# A nanobody against an EthD family reductase

The starting design is a 114-residue nanobody, modelled against two helical stretches of an EthD family reductase from Agromyces. The target sequence may represent just one domain.

Target: MDEVKLSLIIEVPARPVEFESAFPALLDLAGTMPGLLRIETARIFPCRDGSPSPVHRTLDLYFDSYRTASRATDTPLAKTFFDGLTGAGGRFTRLLGHVETHATACAVPSGMQWPAREAALAGQAA

Starting nanobody: QVQLQESGGGLVQAGGSLRLSCAASGSIVRIGIWGWYRQAPGKQREFVAISLSFLPNYAGSVKGRFTISRDNAKNTVYLQMNSLEPEDTAVYYCNVLRSFRQYWGQGTQVTVSA

Co-folded model of the target and the binder:
Amino acid sequence: MDEVKLSLIIEVPARPVEFESAFPALLDLAGTMPGLLRIETARIFPCRDGSPSPVHRTLDLYFDSYRTASRATDTPLAKTFFDGLTGAGGRFTRLLGHVETHATACAVPSGMQWPAREAALAGQAA
Amino acid sequence: QVQLQESGGGLVQAGGSLRLSCAASGSIVRIGIWGWYRQAPGKQREFVAISLSFLPNYAGSVKGRFTISRDNAKNTVYLQMNSLEPEDTAVYYCNVLRSFRQYWGQGTQVTVSA
Repeated sequence: MDEVKLSLIIEVPARPVEFESAFPALLDLAGTMPGLLRIETARIFPCRDGSPSPVHRTLDLYFDSYRTASRATDTPLAKTFFDGLTGAGGRFTRLLGHVETHATACAVPSGMQWPAREAALAGQAA
Repeated sequence: QVQLQESGGGLVQAGGSLRLSCAASGSIVRIGIWGWYRQAPGKQREFVAISLSFLPNYAGSVKGRFTISRDNAKNTVYLQMNSLEPEDTAVYYCNVLRSFRQYWGQGTQVTVSA
């Protein structure tokens, strides 16, 4: 399956509490897009240096193909969803991308201990 | 359960007006997304209007002529249809979307004669 996702990168709105109160209805509306497989959303942590993130939320809408995603986003209901995001104070960037899934096989078996110092240096300190 | 009942349909001459009503059981109007759809004979059901809180949107063919509105006290949503054309002839359905579920009314017939 060659899944495609529409990613919305939502900047910090001027009134985050008002945006968040409207957001559940926007999710419900997004759920009506034809061919939608699933929705994922994330609230974004501050930057690693503690400074505020310019991004408030990501929202990912998954489809089974580019054609399905294009058709779903070109409907009157999709227009209402995007206008609703803007009306709730959200500024966002739309990105349409091919989904690539990579499994990792680097698991520590039971009864083995990952060296904490070396593991942190190798990848977990990023 | 959510039950929806449309009313206000009928026969009207081109250029006339009708107001459709959709009454719901319970308090769904305050927290639901309301919509109107229509289906002409032999055609697929098509979008007419939707109310996202106070942000309405309309199909291009009805924009400027139709207005969706709510009365929370009566658990009712309305579709004011002005400047009706024969092409508006259809069964009109009320729709509520809540928690990823859709609820449909039984429909009301609107017939616009030339």

Numbering is sequential along each chain, with no antibody scheme applied. The nanobody's CDR1 and CDR3 meet the target stretch from Ala25 to Thr32. Its framework Phe47 and CDR2 residues Ile50 and Asn57 meet target Pro76, Leu77 and Thr80.

All structures and outcomes here are computed predictions, plausible but untested by experiment. Each trial makes one change to the running best, initially the starting design, and is compared with it.

## CDR3 and the patch around target Thr80

Q: Nanobody Phe100 lies against target Leu27, Asp28 and Gly31, and its backbone hydrogen-bonds to Asp28. What does F100M do?

A: The predicted effect is negative, so Phe100 stays. The model cannot place the variant confidently. A flexible methionine probably covers this stretch of helix less well than a flat ring.

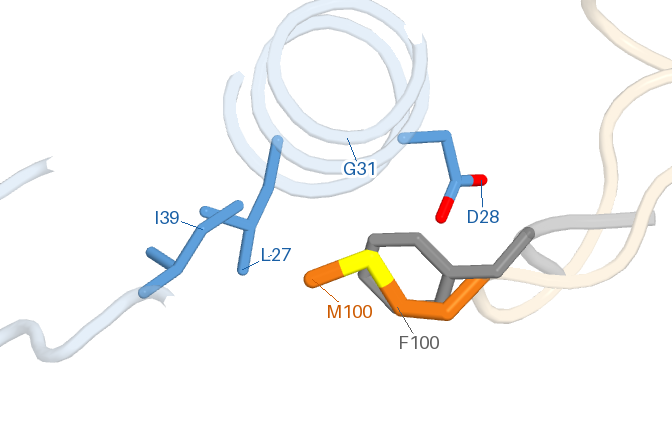
F100M beside target Leu27, Asp28, Gly31 and Ile39, with the old side chain gray, the new one orange and target residues blue. Each close-up shows one of several predicted models, with close polar atoms joined by dashes; only those that persist from model to model count as bonds in the text.

Q: Nanobody Arg98 only grazes target Asp28. Does R98Q, which removes its positive charge, matter?

A: The variant scores about level, and Arg98 is retained. Glutamine grazes Asp28 too, suggesting that the charge contributes little here.

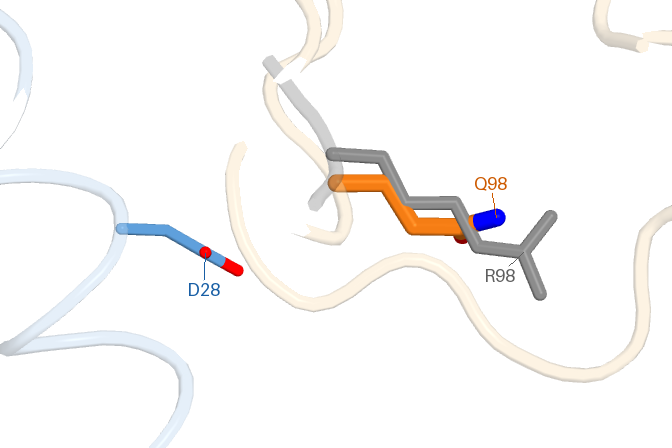
R98Q near target Asp28.

Q: In CDR2, Ile50 rests against target Thr80. How does the smaller, more polar I50T fare?

A: It underperforms in silico and is dropped. Its pose is uncertain, but threonine keeps isoleucine's branching while offering less hydrocarbon, so nonpolar contact may be what is missing.

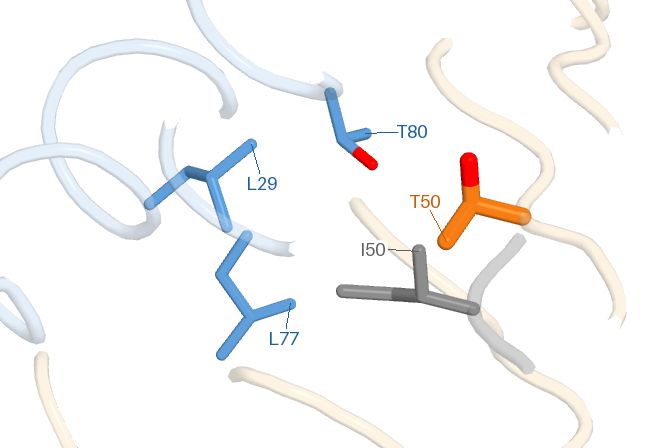
I50T with target Leu29, Leu77 and Thr80.

Q: CDR3's Leu97 touches target Asp28 and Thr32. What happens with L97S?

A: Predicted binding is weaker, and leucine remains. No reliable pose emerges. Serine is probably too short and polar to cover the same surface.

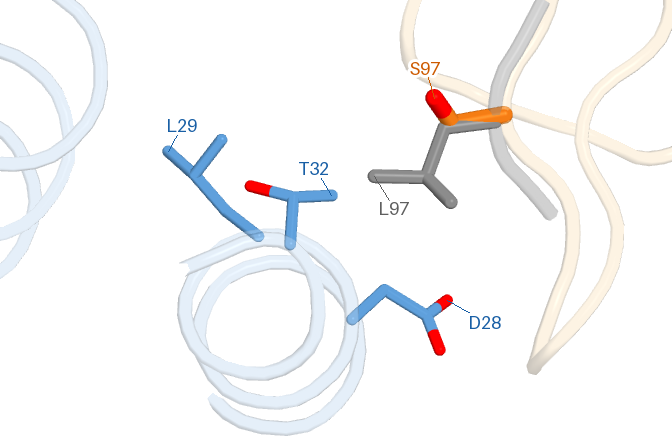
L97S, laid onto the earlier design's pose, with target Asp28, Leu29 and Thr32.

Q: I50Y puts an aromatic ring where the nanobody's isoleucine meets target Thr80. What follows?

A: The variant scores below the running best and is set aside. Its placement is doubtful. With both a smaller and a larger residue faring worse, the site may need a close fit.

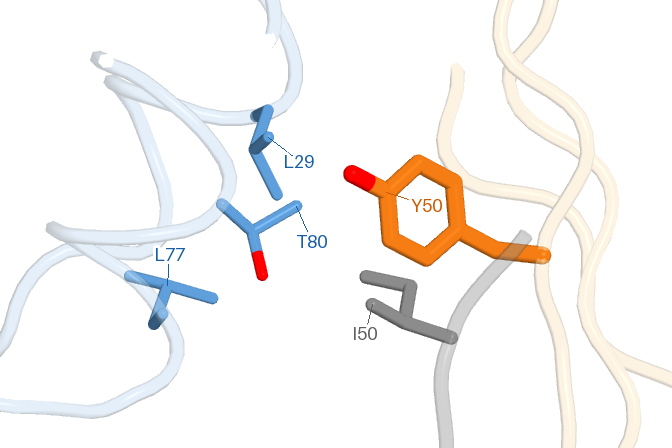
I50Y with target Leu29, Leu77 and Thr80.

Q: L97M keeps a nonpolar side chain where the nanobody's leucine touches target Asp28 and Thr32. How does it compare?

A: It is predicted to bind more weakly, so Leu97 stays. The model settles on no trustworthy arrangement. Hydrophobicity alone seems insufficient, and leucine's branched shape may matter too.

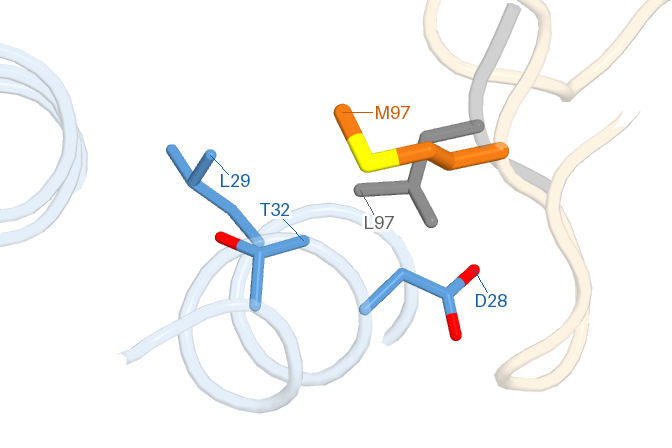
L97M with target Asp28, Leu29 and Thr32.

Q: I50Q swaps the nanobody isoleucine on target Thr80 for a flexible amide. What is the effect?

A: The predicted effect is negative, and the starting design remains the running best. The pose is again unreliable. Glutamine could hydrogen-bond in principle, but likely loses the compact, nonpolar fit.

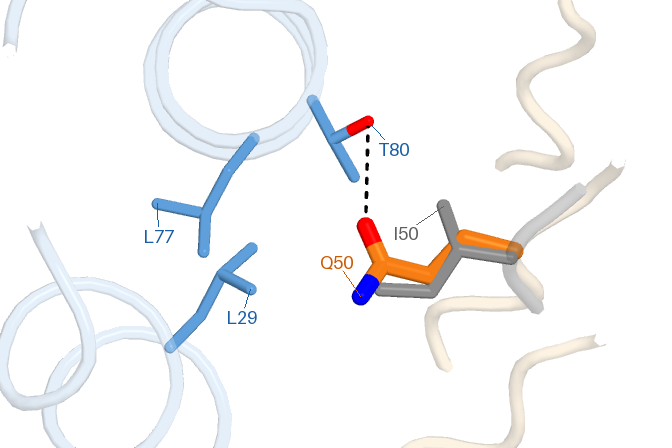
I50Q with target Leu29, Leu77 and Thr80.

## CDR2 and CDR1

Q: Nanobody Phe54 has no consistent contact with the target. What does F54W do?

A: It outperforms the running best in silico and takes its place. Trp54 lies against target Ala22, Leu26, Gly84, Gly87 and Ala88, and hydrogen-bonds to the backbone of Gly84. These mostly small residues probably leave room for the larger ring to bridge both helical stretches. Tryptophan also has a ring NH to donate, which phenylalanine lacks.

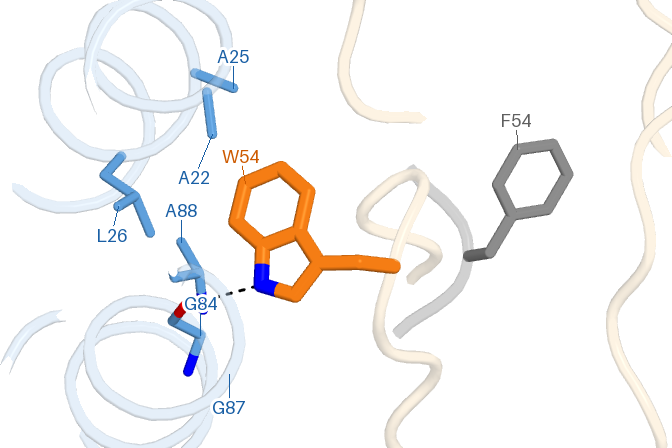
F54W with target Ala22, Ala25, Leu26, Gly84, Gly87 and Ala88.

Q: Next door, nanobody Leu55 leans on target Asp83. How does L55H fare?

A: Predicted binding is much weaker, and the change is discarded. The variant cannot be positioned with confidence. Histidine might seem a partner for aspartate, but leucine's shape apparently suits this spot better.

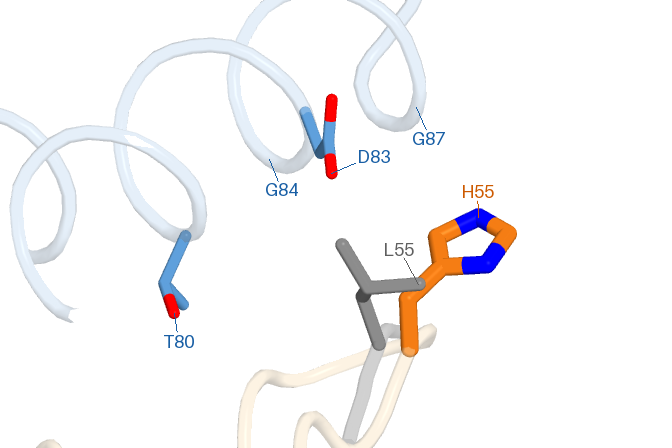
L55H, laid onto the earlier design's pose, with target Thr80, Asp83, Gly84 and Gly87.

Q: The nanobody's Gly32, in CDR1, makes no lasting target contact. What happens when G32V gives it a side chain?

A: The variant scores far above the running best and is carried forward alongside Trp54. Val32 touches target Ala25, while nanobody Leu52 loses its contact with target Thr80. Valine likely adds a snug nonpolar contact, and may also stiffen the loop.

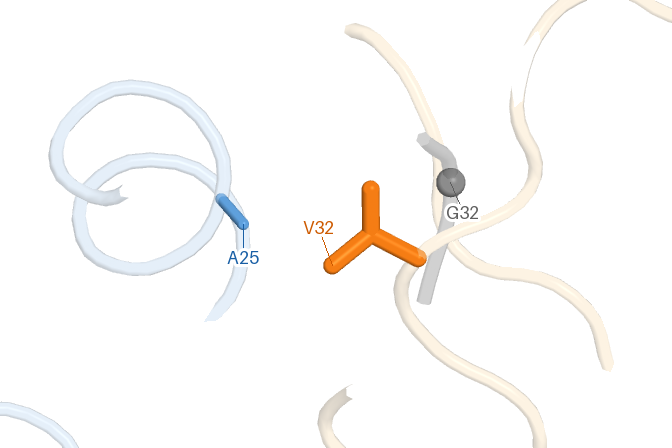
G32V beside target Ala25.

Q: I50W replaces the nanobody isoleucine against target Thr80 with the largest side chain. What results?

A: It underperforms by a wide margin in silico, so Ile50 stays. No dependable pose is found. The ring probably crowds a site that seems suited to isoleucine's size and chemistry.

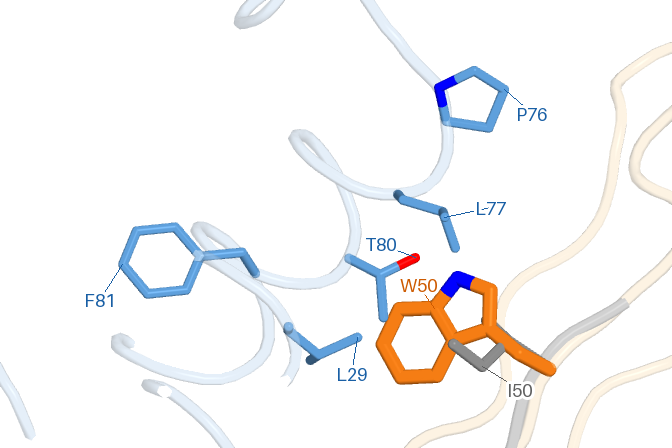
I50W, laid onto the earlier design's pose, with target Leu29, Pro76, Leu77, Thr80 and Phe81.

## CDR3 at target Asp28, and the CDR2 loop

Q: Nanobody Ser99 hydrogen-bonds through its backbone to target Asp28. Does S99N alter anything?

A: Predicted binding is essentially unchanged, and serine is kept. Asn99 makes the same backbone bond, which probably explains why the swap matters so little.

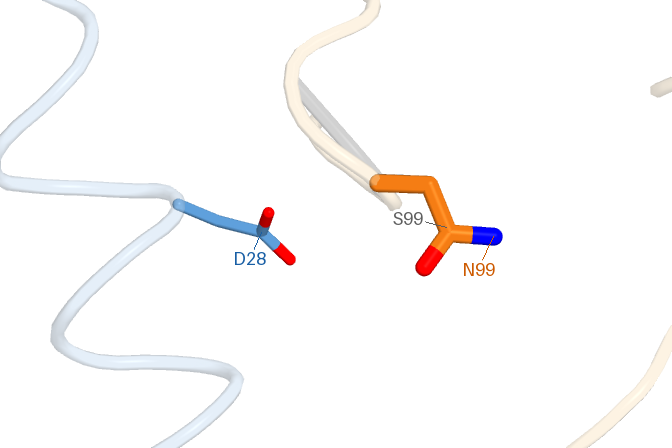
S99N beside target Asp28.

Q: Nanobody Leu97 now touches target Leu29 as well as Asp28 and Thr32. What does L97Q do?

A: The predicted effect is strongly negative, and Leu97 remains. Gln97 touches and hydrogen-bonds to target Thr32, which nanobody Gln102 now also reaches, but the contacts with Asp28 and Leu29 disappear. The new bond apparently cannot repay the loss of leucine's fit, which serine and methionine also seem to lack.

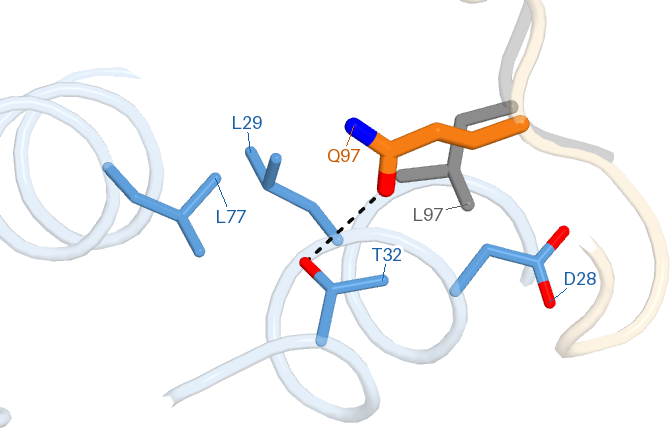
L97Q with target Asp28, Leu29, Thr32 and Leu77.

Q: Nanobody Leu55 currently contacts target Asp83 and Gly84. How does L55I, which only moves a branch, compare?

A: It scores below the running best and is not kept. Ile55 holds on to Asp83 but loses Gly84, although nanobody Leu52 regains target Thr80. Together with histidine's result, this suggests a preference for leucine's particular shape.

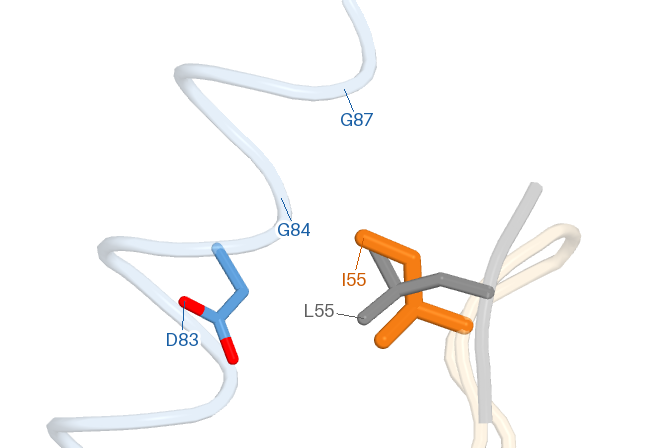
L55I with target Asp83, Gly84 and Gly87.

Q: Nanobody Leu52 sits against target Leu29. What comes of L52I?

A: The variant is predicted to bind more weakly, so leucine stays. Ile52 still touches Leu29, and the contacts do not explain the drop.

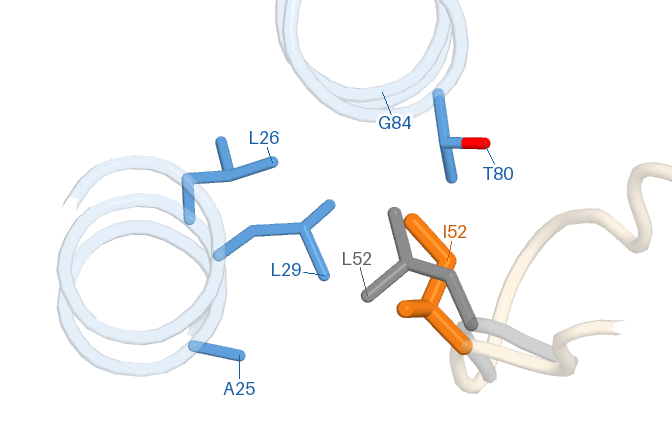
L52I with target Ala25, Leu26, Leu29, Thr80 and Gly84.

Q: CDR2's Pro56 has no persistent target contact. What does P56T do?

A: Predicted binding is stronger, and this becomes the running best, with Val32 and Trp54 retained. Thr56 makes no persistent contact either, so contacts cannot account for the gain. Removing proline's backbone constraint may let the loop settle more favorably.

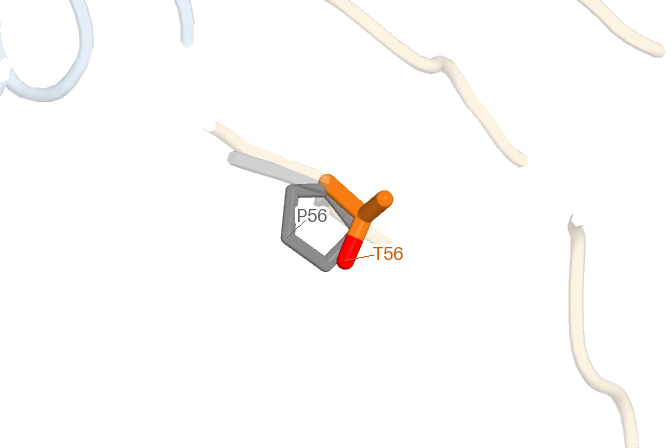
P56T, with no target residue close enough to be drawn.

Q: With Thr56 in place, how does S99N fare at the nanobody serine whose backbone bonds to target Asp28?

A: It again scores about the same, and Ser99 stays. The backbone bond persists, consistent with either side chain serving equally well.

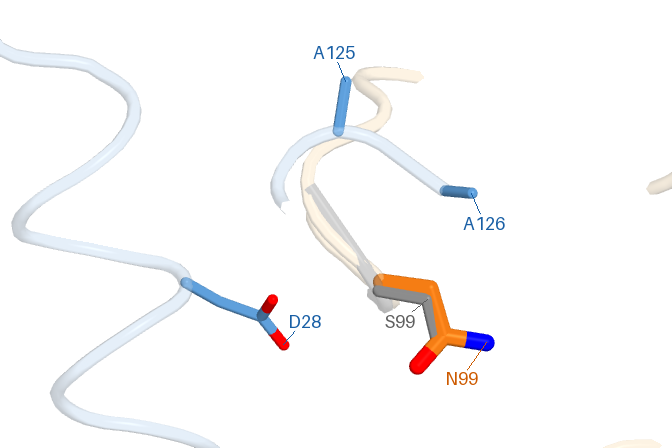
S99N with target Asp28, Ala125 and Ala126.

## What this target wants

The best design overall carries G32V, F54W and P56T. It scores far above the start, and its interface is modelled with confidence.

Best design: QVQLQESGGGLVQAGGSLRLSCAASGSIVRIVIWGWYRQAPGKQREFVAISLSWLTNYAGSVKGRFTISRDNAKNTVYLQMNSLEPEDTAVYYCNVLRSFRQYWGQGTQVTVSA

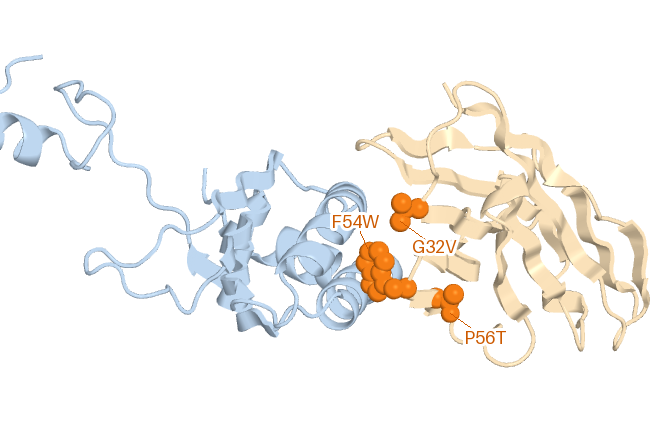
The whole final complex, with the target pale blue, the nanobody pale orange and the side chains that differ from the start as orange spheres.

The predictions favor closely fitted, mostly nonpolar contacts across both helical stretches. On the first, they favor a small branched valine at nanobody position 32 against target Ala25, leucine at 52 against Leu29, leucine at 97 across Asp28, Leu29 and Thr32, and phenylalanine at 100 over Leu27, Asp28 and Gly31. On the second, they favor isoleucine at nanobody position 50 against target Thr80 and leucine at 55 against Asp83. Tryptophan at 54 spans the two and bonds to the backbone of target Gly84. Just off the interface, threonine is preferred to proline at 56.

Nanobody Ile33, Phe47 and Asn57 also contribute contacts, but no trial tests them. Position 98 tolerates glutamine, and 99 tolerates asparagine, keeping its backbone bond to target Asp28.

The predictions argue against polar replacements at nanobody positions 50, 55 and 97, and against large rings at 50. Even mild swaps are disfavored where the fit already seems close: isoleucine at 52 or 55, and methionine at 97 or 100.